Side-chain replacements in a minibinder modelled against a bacterial cupin

The target was a cupin from Gemmatimonas aurantiaca, and the sequence used may represent a single domain of the protein.

Target sequence: MKVIDVVQAPEGGEDKETKLLFDGPGRKLTLLTLRHGTALAEHASPDPVIIECVAGIGTLFTRGEGIPLVVGRRVVLEAGEPHGITAGHLLAIVLTRCTSVAHSPVHSHGGSQ

The starting design was a helical minibinder of 72 residues.

Starting binder sequence: NLLEKVMKEEKKELKKMYKKAGGKDNFIAKLILKYKGADYAQIRWFARQAGVKVSKKEFERIKKKVEEELNQ

The predicted pose of the binder on its target:
């Protein structure tokens, strides 16, 4: 079990800051902090992504349409689904990138059928 | 509710920005300066919230002008 606390960067940090929160089998968690209207142009991930707003306000874009990001809102994106982001004065999001894992064999050869 | 309030307030602020800008080109320039690194689709969406249409050609022309002014 790992406990992860989201700590925002100090006041006066860079307009775009990335912090790795966790990298393990099946998921990678990244804290992305955007300040002063910083925008990320539309991009597509090869993996499904969950975007959770944990502080501030911004806008998530997909296929030319904007959706507000506010604290507590989560957006689930499929692999290859394009997305971009703009911040207001501050936007902090946790990005969960859902990666493939090698499956442990769960079917044993202990039974007939 | 909260999402409706946020959307209404954002539209209101964008319409105010348009009224204060003194013209379409100035408004689009202010959007580009406000949203650092935004692409055309993002700026078009924000402009649309204020009732303003912007083509990709207009966006690219205004973006180039803004970048030239920042480098002086």
């Amino acid at each position: 079990m790992k406990v992860i606390d989201v700590v925002q960067a100090p006041e006066g940090g860079e307009d775009k800051e990335t912090k790795l929160l966790f990298d393990g089998p099946g998921r990678k968690l990244t804290l992305l902090t955007l300040r002063h209207g910083t925008a990320l142009a539309e991009h597509a991930s090869p993996d499904p992504v969950i975007i959770e707003c944990v502080a501030g306000i911004g806008t998530l874009f997909t296929r030319g349409e904007g959706i507000p990001l506010v604290v507590g809102r989560r957006v689930v994106l499929e692999a290859g689904e394009p997305h971009g982001i703009t911040a207001g004065h501050l936007l902090a999001i946790v990005l969960t990138r859902c990666t493939s894992v090698a499956h442990s064999p769960v079917h044993s050869h202990g039974g007939s059928q | 509710n909260l999402l409706e309030k946020v959307m209404k307030e954002e539209k209101k602020e964008l319409k105010k920005m348009y009224k204060k800008a003194g013209g379409k080109d100035n408004f689009i320039a202010k959007l580009i300066l406000k949203y650092k690194g935004a692409d055309y689709a993002q700026i078009r969406w924000f402009a649309r919230q204020a009732g303003v249409k912007v083509s990709k050609k207009e966006f690219e022309r205004i973006k180039k002008k803004v970048e030239e002014e920042l480098n002086q």

The site on the target combined strand residues, including Thr59, Phe61, Glu65, Gly66, Pro68, Arg73 and Thr86, with loops carrying His36 to Glu42, Arg63, Gly64 and Val70. The binder met this surface with helix 1, helix 3 and the loop preceding helix 3. In each round, one replacement was made in the best design so far, termed the baseline, and the variant was compared with it. Every structure and every effect on binding described here came from a computer model's assessment of the interface, and none was measured.

1. Binder Tyr35, in the loop before helix 3, was changed to Asn. The tyrosine had rested against target Gly37 and Thr86. The replacement was predicted to weaken binding, and the starting design remained the baseline. Asn35 only grazed target Gly37, Ala39 and Thr86, and the neighbouring binder Lys36 lost its salt bridge to target Asp15. Glycine leaves the backbone exposed, and a flat ring probably covered it better than a small amide could.

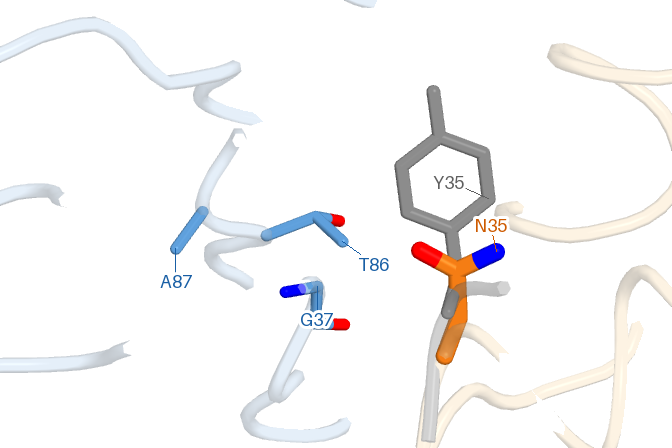
Tyr35 to Asn beside target Gly37, Thr86 and Ala87, with the old side chain in gray, the new one in orange and target residues in blue. Dashes in these pictures mark polar contacts in a single prediction; the discussion ignores those that don't recur across predictions.

2. The next replacement was Gln42 to Leu, in helix 3 of the binder. The glutamine had formed a hydrogen bond to the backbone of target Leu40 while lying against target Phe61. Predicted affinity was far lower, so the variant was set aside. The model could not place it on the target with confidence. A leucine side chain cannot form hydrogen bonds, which suggests that hydrophobic contact was no substitute for the amide at this position.

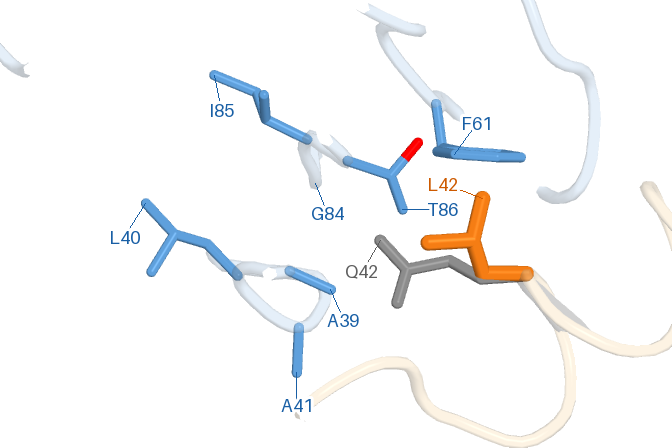
Gln42 to Leu, laid onto the earlier design's pose, with target Ala39 to Ala41, Phe61 and Gly84 to Thr86.

3. Binder Trp45, also in helix 3, spread across target Thr59, Phe61, Glu65 and Gly66. Changing it to Phe was expected to hurt binding, and the tryptophan stayed. Phe45 still met Phe61 and Gly66 but no longer reached Thr59 or Glu65. A single ring was apparently too small for the patch that the indole had covered.

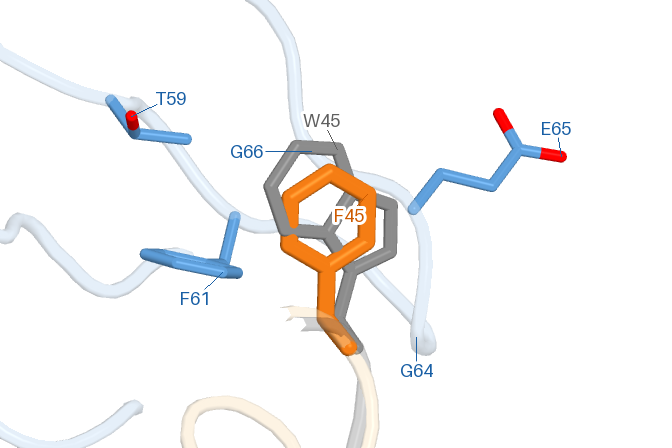
Trp45 to Phe, shown with target Thr59, Phe61, Gly64, Glu65 and Gly66.

4. Further along helix 3, binder Arg48 formed a salt bridge with target Glu65. Its replacement by Lys was predicted to be neutral, and the baseline was unchanged. Lys48 kept the positive charge but made no persistent contact with the target. The salt bridge therefore seemed to contribute little, as is common for ion pairs that must compete with water.

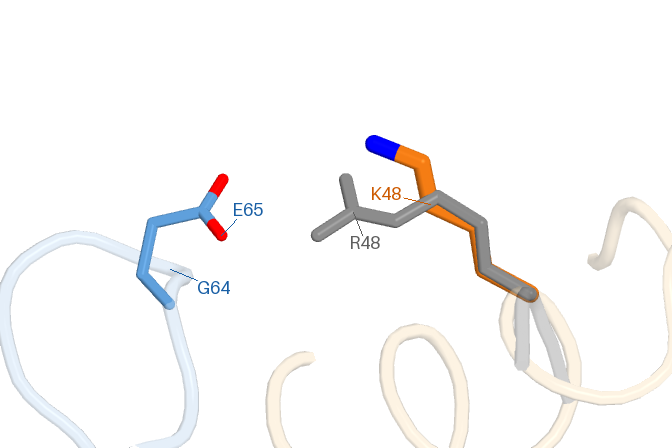
Arg48 to Lys, near target Gly64 and Glu65.

5. This round changed binder Trp45 to Tyr, again removing the indole that lay over target Thr59, Phe61, Glu65 and Gly66. The variant underperformed in silico and was not kept. Like phenylalanine, tyrosine retained only the contacts with Phe61 and Gly66. Its hydroxyl recovered none of the lost reach, pointing again to ring area as the relevant property.

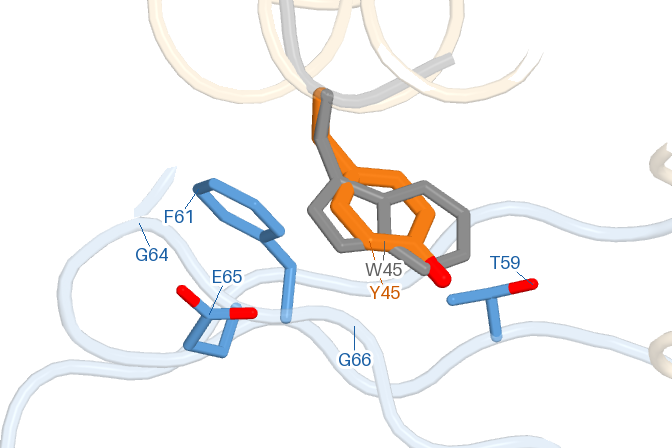
Trp45 to Tyr, with target Thr59, Phe61 and Gly64 to Gly66.

6. Binder Phe46, which projected from helix 3 onto target Phe61 and Thr86, was changed to Ala. This was predicted to be strongly deleterious, and Phe46 was retained. No reliable bound arrangement emerged for the variant. Reducing the ring to a methyl group presumably left a gap beside target Phe61, against which binder Gln42 and Trp45 also lay.

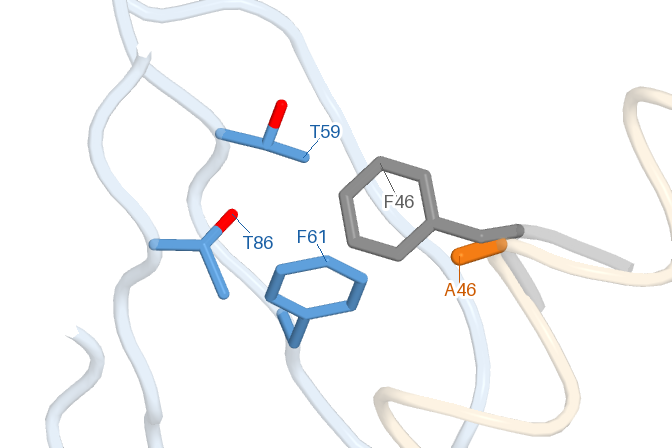
Phe46 to Ala, facing target Thr59, Phe61 and Thr86.

7. Binder Gln42, with its hydrogen bond to the target Leu40 backbone and its contact with target Phe61, was next changed to Trp. The replacement was predicted to weaken binding severely and was discarded. As with leucine, the variant's position on the target was uncertain. Tryptophan can donate a hydrogen bond, but its bulky, rigid ring probably could not do so from the same place. Both results suggested a need for a slender side chain with a polar tip.

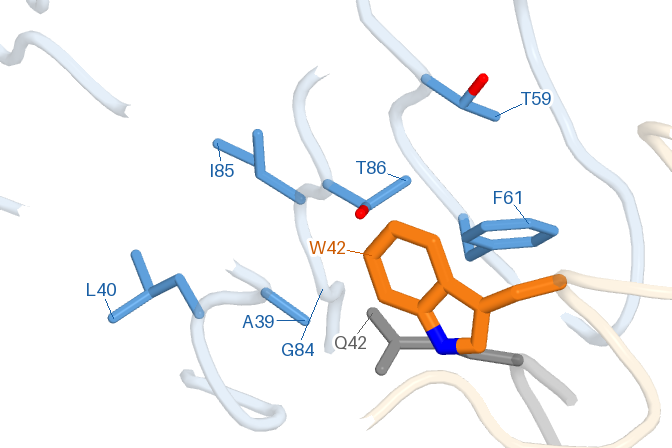
Gln42 to Trp, among target Ala39, Leu40, Thr59, Phe61 and Gly84 to Thr86.

8. In the binder loop, Lys36 was changed to Tyr. The lysine had paired with target Asp15, and its backbone had formed hydrogen bonds with the backbone of target Gly37 and Ala39. Predicted affinity was lower, leaving the baseline as it was. Tyr36 kept the bond to Ala39 but lost the bond to Gly37 and the salt bridge. The ring may have disturbed the fit between the two loops, although the contacts did not establish which loss, if either, was responsible.

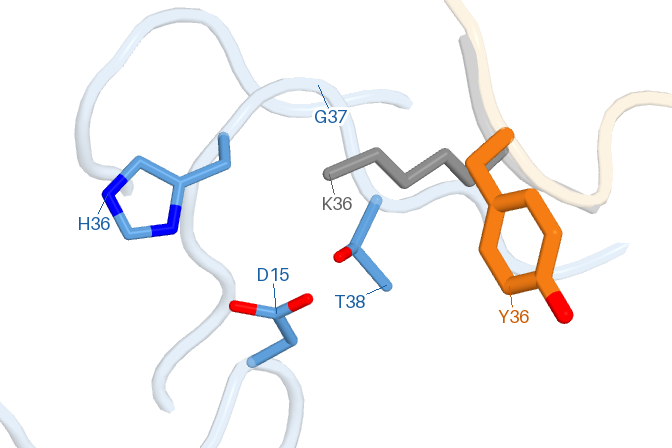
Lys36 to Tyr, alongside target Asp15, His36, Gly37 and Thr38.

9. Binder Ala41, in helix 3, made only marginal contact with target Gly64. Changing it to Arg was predicted to strengthen binding, and this variant became the baseline. Arg41 formed a salt bridge with target Glu42 and lay along target Arg63 and Gly64. The long side chain probably helped by bringing both a complementary charge and additional contact surface to loops that alanine had left largely uncovered.

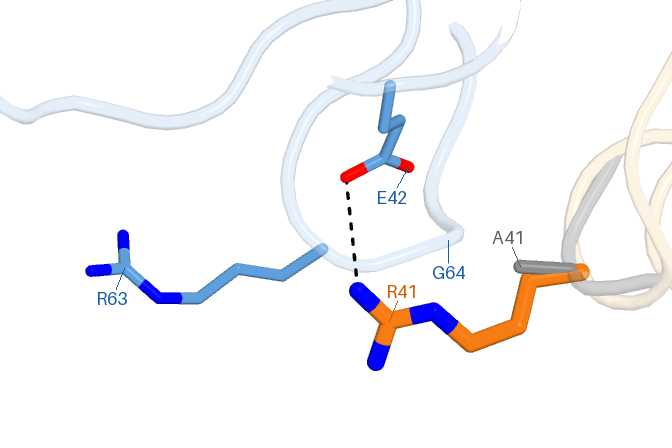
Ala41 to Arg, shown with target Glu42, Arg63 and Gly64.

10. In helix 1 of the binder, Glu10, which just brushed target Thr59, was changed to Leu. The variant outperformed the baseline in silico and took its place, carrying Arg41 with it. Leu10 had no lasting contact with the target, and the salt bridge between binder Lys36 and target Asp15 disappeared, so the contacts did not explain the gain. Removing a charge from the edge of the interface or stabilizing the helix may have contributed.

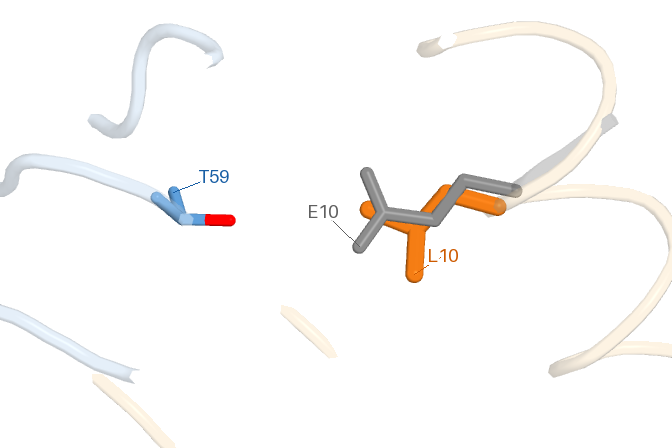
Glu10 to Leu, near target Thr59.

11. Binder Tyr35, which in this baseline rested on target Gly37, was changed to Met. This was expected to hurt binding greatly, and the tyrosine was kept. Met35 made only glancing contact with target Gly37 and Ala39. Binder Lys36 regained its salt bridge to target Asp15, and binder Asp39 no longer sat close to the like-charged target Glu42, but these normally favorable changes did not compensate. Since neither polar asparagine nor hydrophobic methionine could stand in for tyrosine, the flat ring was probably what mattered.

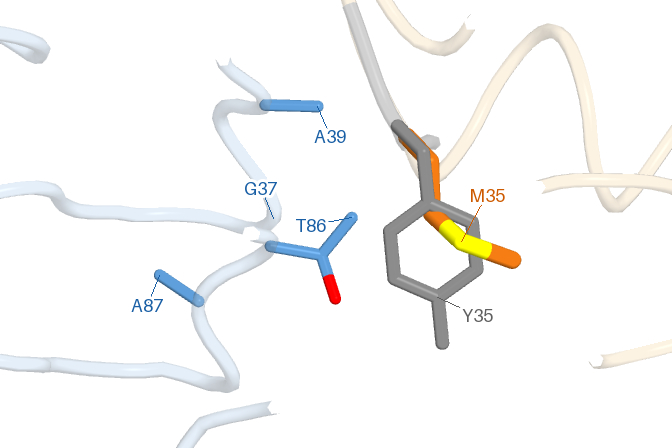
Tyr35 to Met, beside target Gly37, Ala39, Thr86 and Ala87.

12. Binder Lys5, a helix 1 residue without persistent target contacts, was changed to Arg. Predicted affinity was essentially unchanged, and the replacement was not adopted. Arg5 likewise stayed clear of the target, as was reasonable for a conservative exchange outside the interface. The close approach of binder Asp39 to target Glu42 was again absent, without evident benefit.

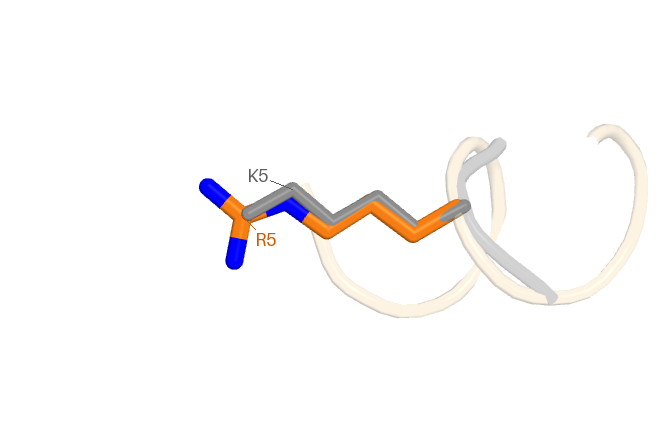
Lys5 to Arg, with no target residue near enough to be drawn.

13. This round changed binder Phe46 to Val, removing the ring that lay against target Phe61 and Thr86. The variant underperformed by a wide margin in silico and was dropped. Val46 made no sustained contact with the target, and binder Arg41 lost its contact with target Gly64, although the salt bridge from binder Lys36 to target Asp15 returned. Valine, like alanine, was apparently too short to span the distance from helix 3 to the target strands.

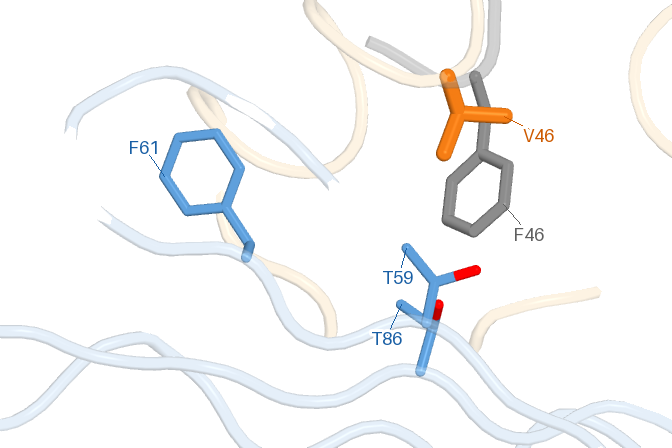
Phe46 to Val, facing target Thr59, Phe61 and Thr86.

14. Near the start of helix 1, binder Leu3 lay against target Pro68, Val70 and Arg73. Its replacement by Pro was predicted to be beneficial, and the variant, which also carried Leu10 and Arg41, became the baseline. Pro3 kept the contacts with Val70 and Arg73, while binder Val6 now met Pro68. Proline is often tolerated in the first turn of a helix, and its compact ring may have allowed helix 1 to settle more closely onto this largely hydrophobic patch.

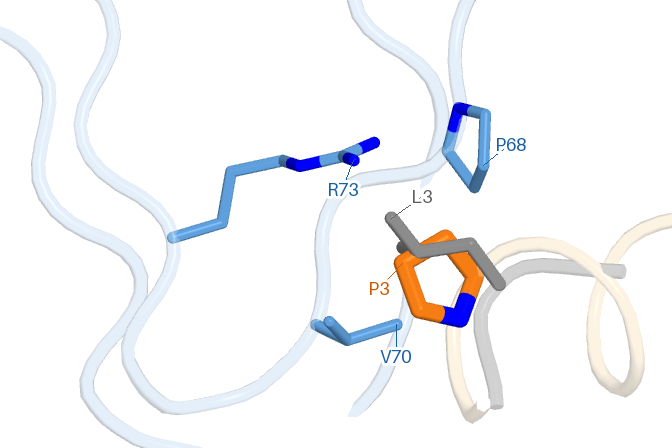
Leu3 to Pro, shown with target Pro68, Val70 and Arg73.

15. Binder Val54, in a loop after helix 3, had no regular contact with the target and was changed to Leu. The replacement was predicted to be neutral, so the baseline stood. Leu54 also remained apart from the target, and the binder evidently accommodated the slightly larger side chain.

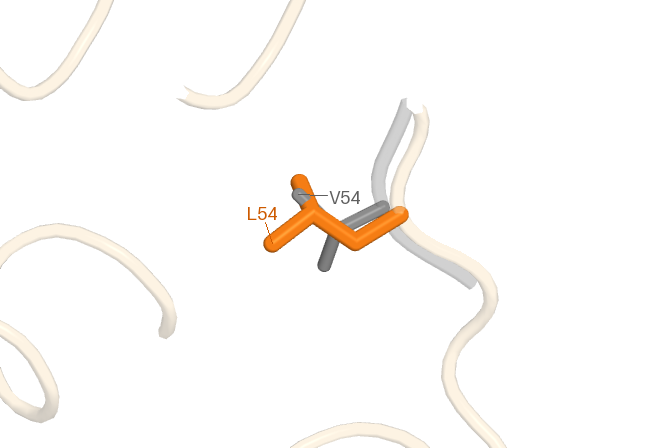
Val54 to Leu, with no target residue close enough to be shown.

16. Binder Trp45, still covering target Thr59, Phe61, Glu65 and Gly66, was changed to Gln. Predicted affinity fell sharply, and the variant was not carried forward. The model no longer found a convincing placement for the binder. Whereas phenylalanine and tyrosine had preserved part of the contact, glutamine offered no ring at all, consistent with a position that depended on a broad aromatic surface.

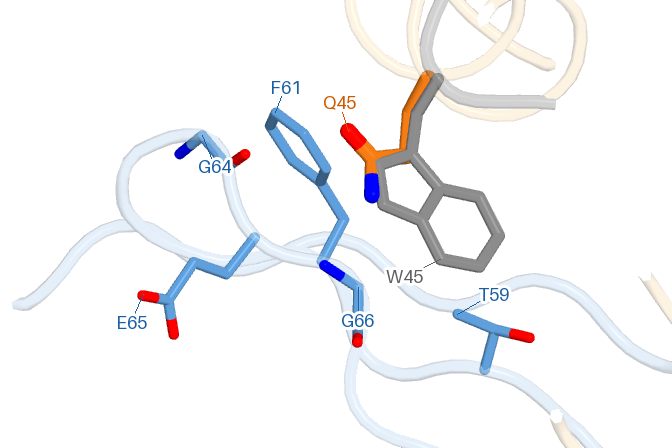
Trp45 to Gln, with target Thr59, Phe61, Gly64, Glu65 and Gly66.

The best design overall was that of round 14, combining Leu3 to Pro, Glu10 to Leu and Ala41 to Arg. It far outperformed the starting design in silico, and its interface was modelled with confidence.

Final binder sequence: NLPEKVMKELKKELKKMYKKAGGKDNFIAKLILKYKGADYRQIRWFARQAGVKVSKKEFERIKKKVEEELNQ

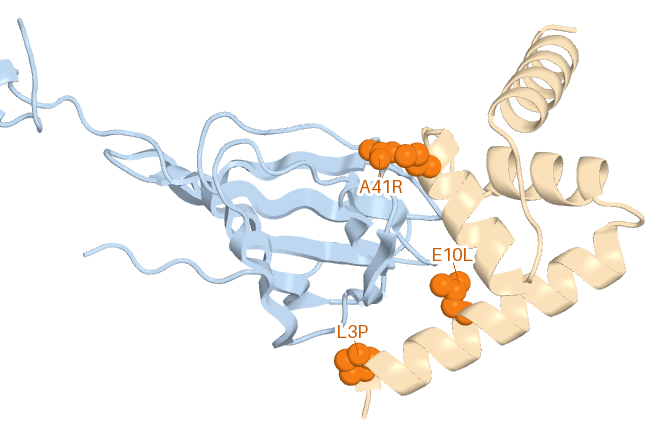
The whole final complex, with the target in pale blue, the binder in pale orange and the side chains that differ from the start as orange spheres.

The predictions favored an interface centred on target Phe61, which was met by three residues of binder helix 3. Position 42 called for glutamine, whose amide reached the target Leu40 backbone. Position 45 called for the broad ring of tryptophan, and position 46 for a large hydrophobic side chain such as phenylalanine. Beside this core, the model preferred arginine at binder position 41, reaching target Glu42, and tyrosine at position 35, lying over target Gly37. Lysine was preferred to tyrosine at binder position 36, whose backbone bonded to target Ala39. In helix 1, proline was favored at position 3, where it joined binder Leu2, Val6 and Met7 over the patch formed by target Ile57, Pro68, Val70 and Arg73. Leucine was favored at position 10 for reasons that remained unclear.

The changes to avoid, according to the predictions, were smaller side chains at binder positions 45 and 46, hydrophobic or bulky substitutes for Gln42, and loss of the ring at position 35. The salt bridges to target Asp15 and Glu65 appeared dispensable, and conservative exchanges at binder positions 5 and 54, away from the target, offered no predicted advantage.